The target was a YbaY family lipoprotein from Pseudomonadota: MAKIEGTVFYRERIALPPNAVVEIQLEDVSRADAMATVMATLTLNSENGPPYAFSIDYDPARIDSRMTYALRASIRVDDKLMFTTMDYTDPFSGNPVSVLVRRVPSNP

The starting design was a 93-residue minibinder: QEYSKEERERLRKGYMETRKEQFKEFEKEVKKNGKGNAEEFAKKQVKNARFYKKQGMSAEDLKEMYLILKEYFKQFNLPIDKEIEKEWEKLIQ

Folding the sequences together gives this model.
């Protein structure tokens, strides 16, 4: 197994309660006509605020340099989606990787 | 990842607001530095669009994103790479 290390962070000045749940997924997003394939997933519970440090394991034999991979992250409080990735994040662009999540707007 | 109808509507709004913010940031770079890195910005927007499509963004929303990108590049007299145009055409089918 290989590792991707990084942080999940947001820029909004919002404090979340200690029961916030951070989910990070490594995805193969290569096929325009298909759903993403989840290659690895990690769930974190943290009493601390961002940045949320993570290390996600993956099978390097499943990685093809010709394909496109993405990191997706979300933060939920009591199952309510509070933040998610809204920008493409290349999991292999460097070490460590910073994953920006943005506040999901409330309904009007 | 599965999202409720309510979550999908919130996500659509968030994705569109994020796009507008990114174009505003690019505009600031062009004004400050003359042109900015237009090719890199356009490549990044294709990757963002592909990512949004995987999150259930509609073809109409993706087409709107592409039209805004084209209008911005026309405004600054910047060409869009043909390979980037092909990628967008695939996404908005």
């Amino acid at each position: 197994m290989a590792k991707i290390e990084g942080t999940v962070f947001y820029r909004e000045r919002i404090a979340l309660p200690p029961n916030a749940v951070v989910e990070i997924q490594l995805e193969d997003v290569s096929r325009a006509d298909a759903m993403a394939t989840v290659m690895a997933t990690l769930t974190l519970n943290s009493e601390n605020g961002p940045p949320y440090a993570f290390s996600i394991d993956y099978d390097p034999a499943r990685i093809d340099s010709r394909m496109t991979y993405a990191l997706r992250a979300s933060i939920r409080v009591d199952d309510k989606l509070m933040f998610t990735t809204m920008d493409y994040t290349d999991p292999f662009s460097g070490n460590p990787v910073s994953v920006l999540v943005r506040r999901v707007p409330s309904n009007p | 990842q599965e999202y409720s109808k309510e979550e999908r509507e919130r996500l659509r709004k968030g994705y569109m607001e994020t796009r507008k913010e990114q174009f505003k940031e690019f505009e600031k770079e062009v004004k400050k530095n003359g042109k900015g890195n237009a090719e890199e910005f356009a490549k990044k927007q294709v990757k963002n669009a592909r990512f949004y499509k995987k999150q259930g963004m509609s073809a109409e929303d993706l087409k709107e994103m592409y039209l805004i990108l084209k209008e911005y590049f026309k405004q600054f007299n910047l060409p869009i790479d043909k390979e980037i145009e092909k990628e967008w055409e695939k996404l908005i089918q």

The site combined target strands, carrying R72, R76 and L81, with neighbouring loops. The binder's first helix met target R76, L81 and the tail from R102 onward, while its second helix lay against R72 and the target loops around V29 and M86. All structures and binding effects described here were computed, not measured. Mutations always refer to the binder.

## Step 1: E2->H and E6->K

Binder E2, in the N-terminal loop, had no stable partner, and E6, in helix 1, grazed target N107. The substitutions enhanced predicted affinity and were carried forward. H2 hydrogen-bonded to target Q25, E27, R72 and, through backbone, R76, while K6 made no lasting contact. These contacts pointed to histidine, but neither mutation was tested alone.

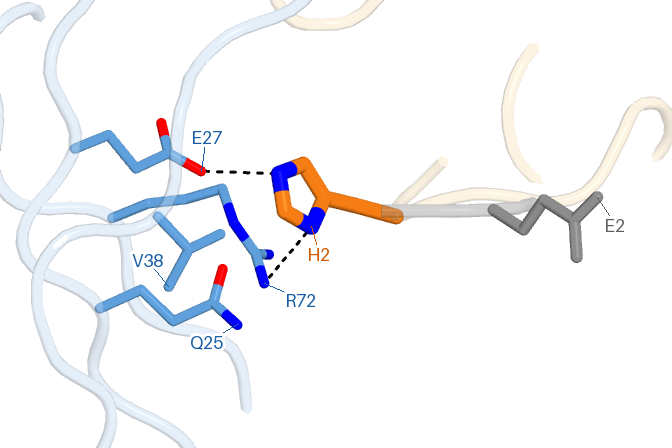
E2->H, with the old side chain gray, the new one orange, and target Q25, E27, V38 and R72 blue. Throughout, dashed lines are the polar contacts of just the one model drawn; the text counts only contacts that most of the models share.

## Step 2: E17->L

E17, in helix 1, only brushed target P105. The binder bearing leucine was predicted to engage less tightly than the best design so far. L17 made equally little contact, so the mutation probably exposed a hydrophobic group for no return.

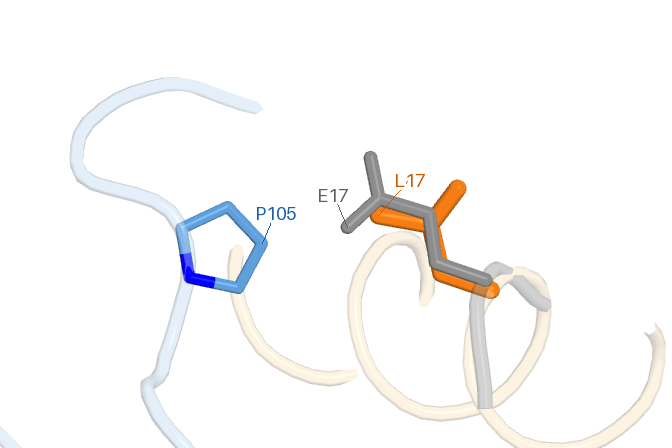
E17->L beside target P105.

## Step 3: Y15->F and F51->W

Y15, in helix 1, grazed target M86, and F51, in helix 2, rested against target A70, R72, T85 and Y88. Predicted binding went up, and both mutations were kept. F15 settled against target M86, and W51 covered T85, M86 and Y88, although binder H2 lost its side-chain hydrogen bonds. Together, the rings may have buried the hydrophobic methionine better.

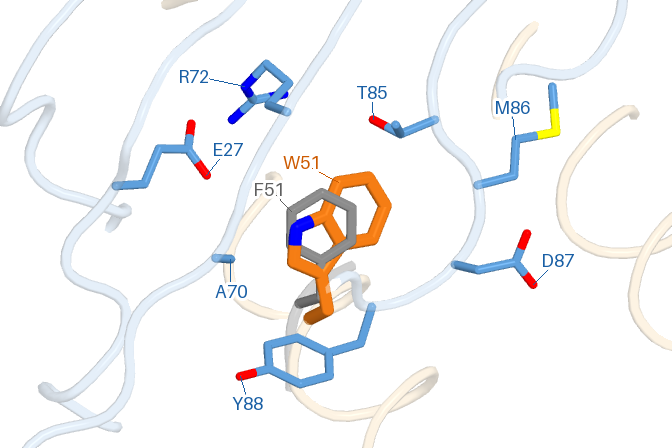
F51->W with target R72, T85, M86 and Y88.

## Step 4: E9->D and E21->K

In helix 1, E9 lay against target P108 and E21 skimmed target R102. The pair rendered the binder far less potent in predicted binding. The pose shifted, and neither new residue held a contact. Aspartate's shorter reach or lysine's positive charge near the arginine could have been responsible.

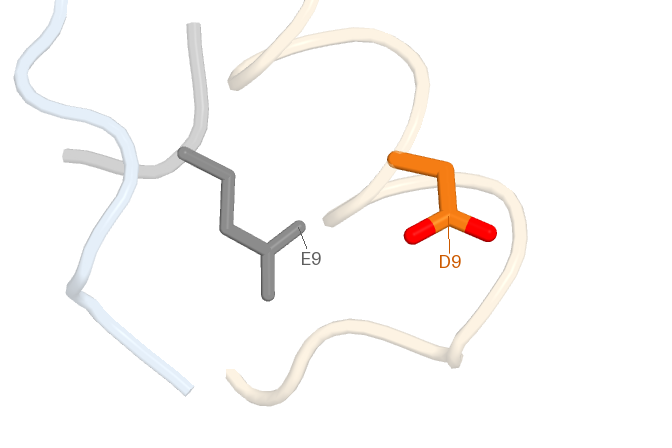
E9->D, with the old binder laid onto the new pose.

## Step 5: E7->W and Q55->D

E7, in helix 1, formed a salt bridge with target R76 and touched L81, while Q55, in helix 2, lightly met target E27, M35 and R72. The substitutions greatly reduced predicted affinity. No reliable bound arrangement emerged, so losing the salt bridge was only a plausible cause.

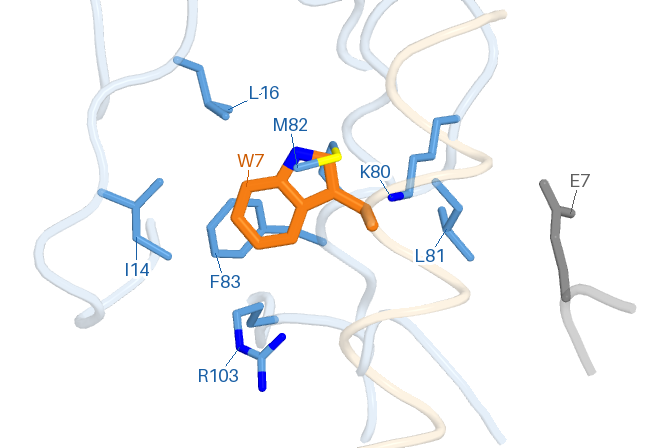
E7->W laid onto the earlier pose, near target K80, L81 and F83.

## Step 6: F15->H and K54->E

F15 contacted target M86, and K54, in helix 2, lay against target V29 and A32, hydrogen-bonding to the backbone of R31 and A32. This binder was modelled to engage less tightly than the best design so far. H15 still met target M86, but E54 retained only V29. Glutamate cannot donate lysine's hydrogen bonds, and histidine is more polar than phenylalanine, so either could have contributed.

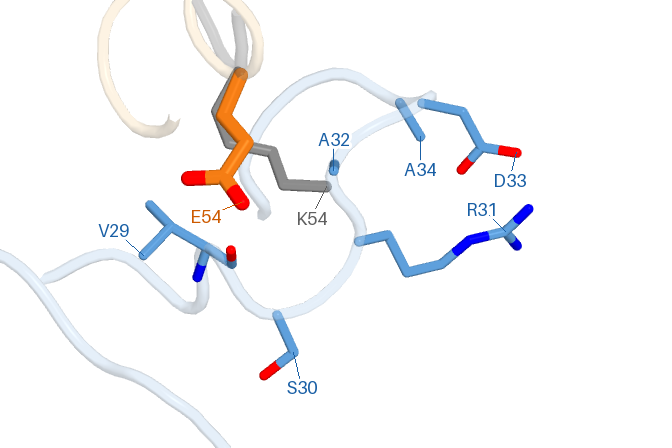
K54->E beside the target loop from V29 to A34.

## Step 7: E7->G and Q55->N

These mutations shortened E7, the partner of target R76, and Q55, at the edge of target E27, M35 and R72. Predicted binding fell sharply. G7 held no contact, N55 grazed target R72, and binder Y3 lost its hold on target T84. Glycine removed the salt bridge and may also have loosened the helix, though its effect was not isolated.

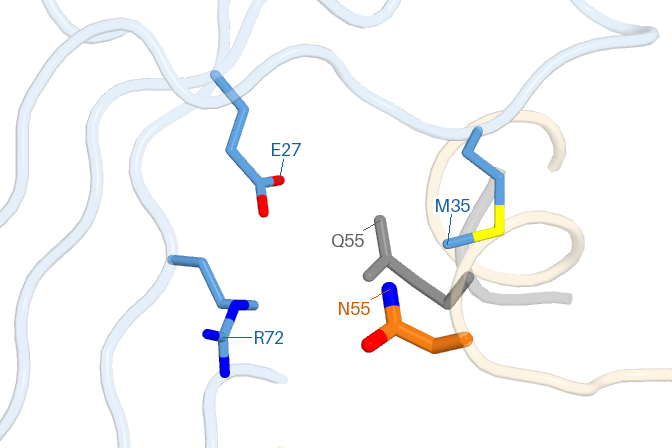
Q55->N with target E27, M35 and R72.

## Step 8: E7->Q and W51->N

E7 paired with target R76, and W51 covered target T85, M86 and Y88. The two amides rendered the binder much less potent in computed binding. The complex could not be modelled with confidence, but removing a charge and a broad aromatic surface plausibly weakened the grip of both helices.

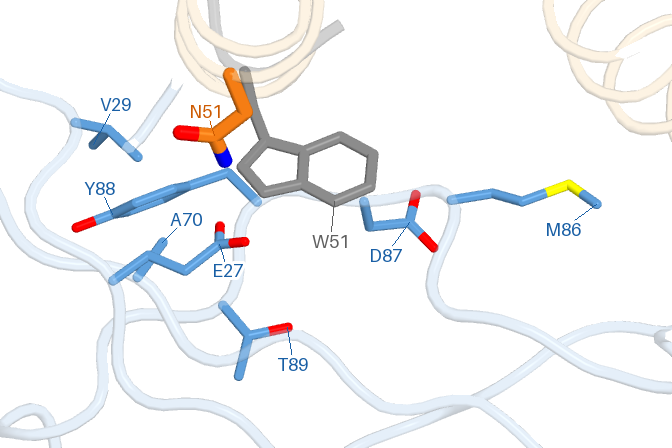
W51->N laid onto the earlier pose, near target M86, D87 and Y88.

## Step 9: E9->W and L11->Y

In helix 1, E9 touched target P108 and L11 touched target M86. The substitutions strongly reduced predicted affinity. No dependable pose was found, leaving crowding by the larger rings as a conjecture.

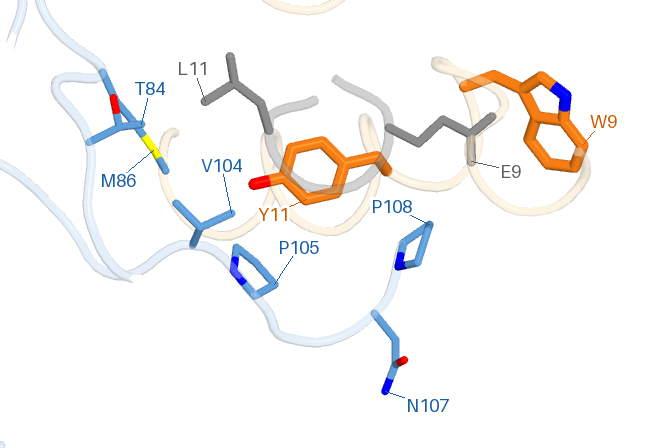
L11->Y and E9->W laid onto the earlier pose, near target M86, V104 and P108.

## Step 10: Y3->D and E17->S

Y3, in the N-terminal loop, hydrogen-bonded to target R72 and T84 and leaned on L81, whereas E17 brushed target P105. This variant was expected to bind less tightly than the best design so far. Neither replacement kept a stable contact. Tyrosine had more to lose, making its removal the likelier cause.

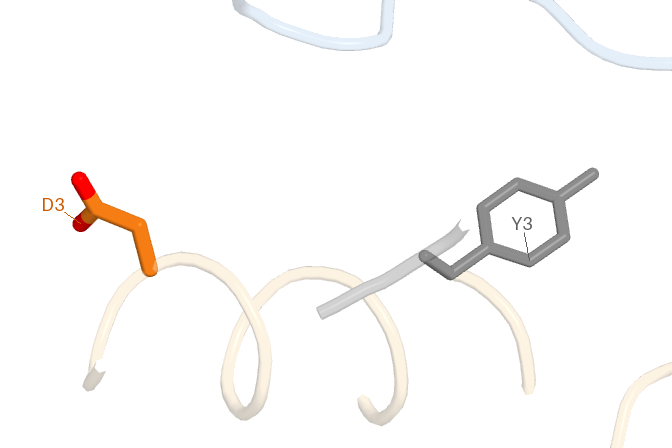
Y3->D, with the old binder laid onto the new pose.

## Step 11: N48->F

N48, in helix 2, sat against target D87 and hydrogen-bonded to the backbone of Y88. Predicted binding dropped steeply. F48 touched target Y88 without that bond, suggesting that hydrophobic contact could not replace a polar partner for the backbone.

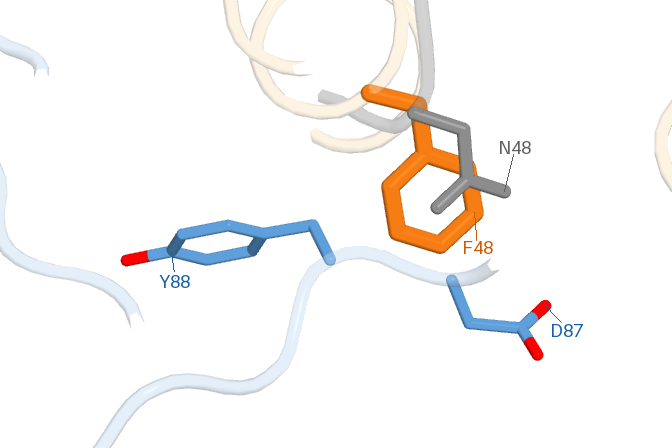
N48->F beside target D87 and Y88.

## Step 12: E9->F

E9 rested against target P108, at the chain's end. Phenylalanine left the binder far less potent in modelled binding. F9 still met that proline, but binder R10 lost its contacts with target S106 and N107. The ring may have disturbed how the tail lay along the helix.

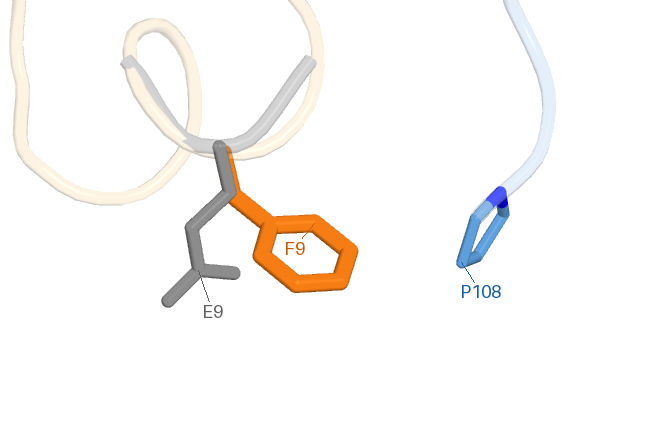
E9->F beside target P108.

## Step 13: Q22->N and W51->F

Q22, in helix 1, hydrogen-bonded to target D87, and W51 spanned target T85, M86 and Y88. The substitutions reduced predicted affinity. N22 preserved its bond, while F51 met target R72 and T85 but left M86 and Y88. The smaller ring was the likelier, though unproven, explanation.

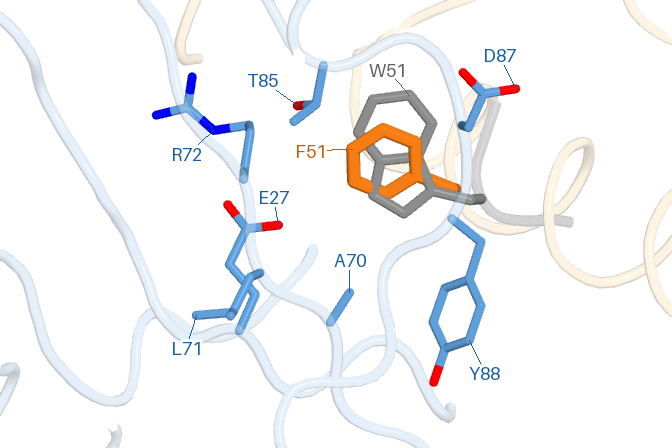
W51->F with target A70, R72, T85 and Y88.

## Step 14: Q55->K

Q55 made glancing contact with target E27, M35 and R72. The binder bearing lysine was predicted to engage far less tightly than the best design so far. K55 placed a positive charge beside target R72, so repulsion was the probable reason.

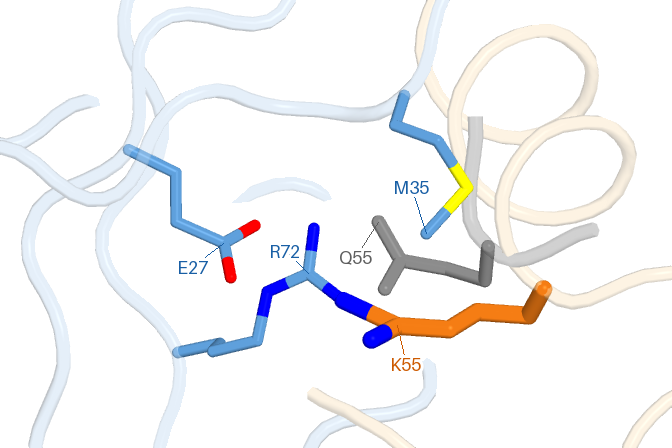
Q55->K with target E27, M35 and R72.

## Step 15: R10->Y and K13->N

From helix 1, R10 hydrogen-bonded to the target backbone at L81, P105 and S106, and K13 did so at N107. Computed binding was far down. Y10 stayed against the tail but bonded only to target S106, and N13 scarcely reached P105. Long, flexible donors probably suited these backbone carbonyls better.

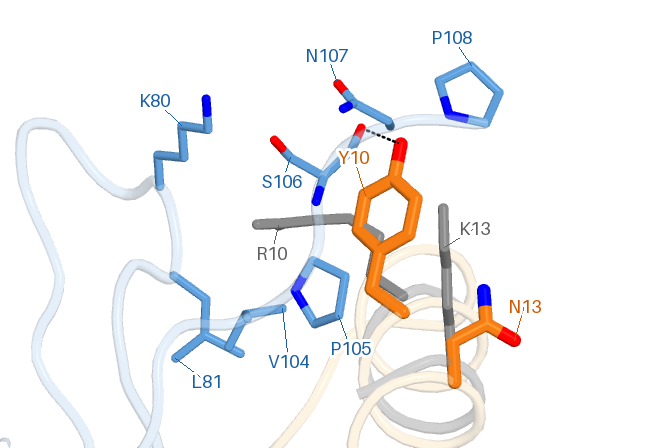
R10->Y and K13->N with target L81 and V104 through P108.

## Step 16: Q1->I

Q1, at the binder's N-terminus, had no persistent partner. Isoleucine rendered the binder much less potent in predicted binding. I1 reached target Q25, R72 and A73, but binder W51 lost target M86 and Y88. The new attachment may have drawn helix 2 out of position.

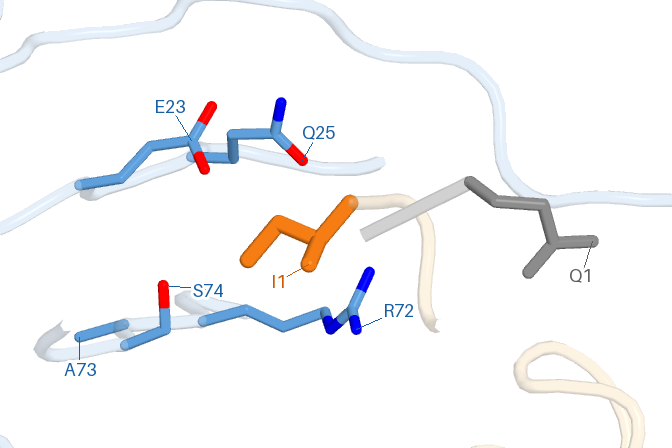
Q1->I near target Q25, R72 and A73, with the old binder laid onto the new pose.

## Step 17: T18->M

T18, in helix 1, lay against target R102. The substitution greatly reduced expected affinity. M18 additionally reached target M86 and D87, while binder L11 lost target M86 and binder W51 lost target Y88. The longer side chain may have displaced its neighbours.

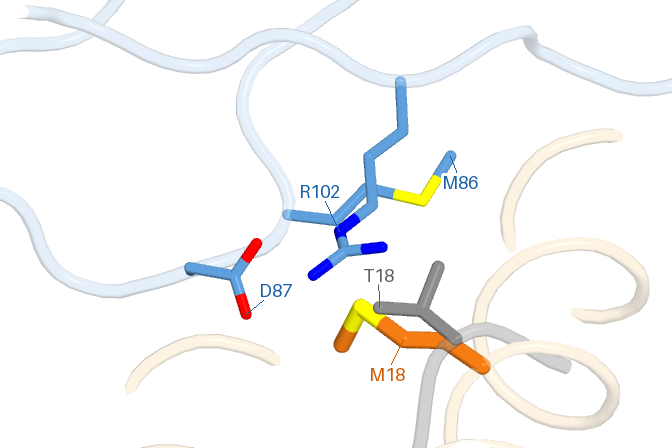
T18->M with target M86, D87 and R102.

## Step 18: K47->E

K47, in helix 2, leaned on target Y88. The glutamate variant was predicted to bind less tightly than the best design so far. E47 kept that contact, which therefore did not explain the loss, although a negative charge near target D87 may have mattered.

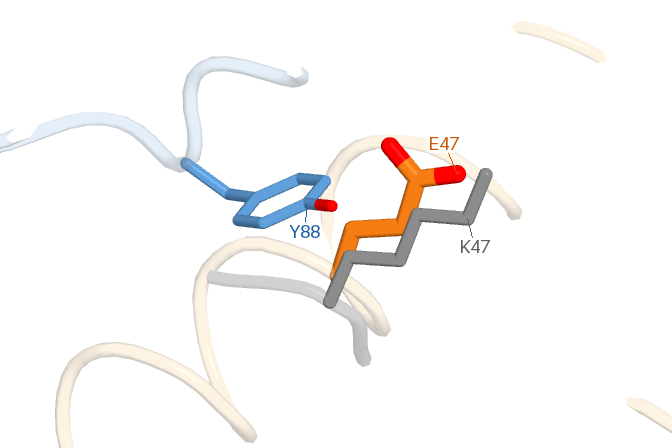
K47->E beside target Y88.

## Step 19: L11->V

L11, in helix 1, contacted target M86. Predicted binding went up, and valine was kept. V11 only skimmed target L81, T84 and V104, but binder H2 regained hydrogen bonds to target Q25 and E27. Target D87 gained contact with binder W51 while losing binder Q22 and N48. The smaller residue may have let its neighbours settle more favorably.

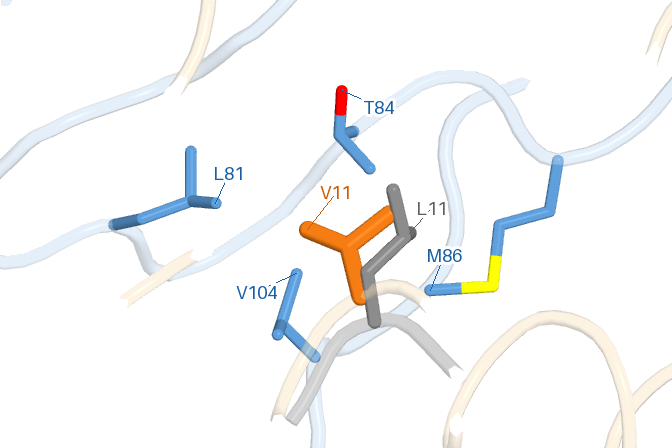
L11->V with target L81, T84, M86 and V104.

The best design overall carried E2->H, E6->K, L11->V, Y15->F and F51->W. It had a confidently modelled interface and was predicted to bind far better than the start.

Its sequence was: QHYSKKERERVRKGFMETRKEQFKEFEKEVKKNGKGNAEEFAKKQVKNARWYKKQGMSAEDLKEMYLILKEYFKQFNLPIDKEIEKEWEKLIQ

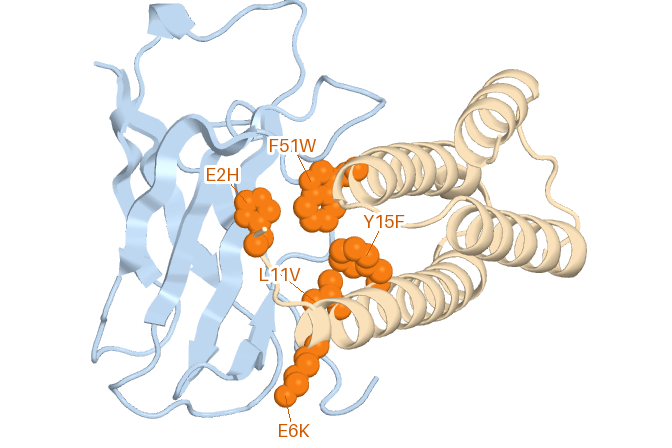
The final complex, with the target pale blue, the binder pale orange and the mutated side chains as orange spheres.

The predictions favored a binder that held three parts of this target. At the strands, they favored rings able to hydrogen-bond, binder H2 and Y3, with acidic E7 opposite target R76. Along the target's tail, they favored the long donors R10 and K13, with glutamate retained at binder position 9. Around target M86 and Y88, they favored the binder aromatics F15 and W51, a polar N48 for the backbone, and compact residues at 11 and 18. Several of these preferences rested on paired mutations and remained tentative.

The predictions disfavored positive charge at binder position 55, acids at 47 and possibly 54, and hydrophobic replacements at 1, 9, 17, 18 and 48, even when the new side chain touched more of the target.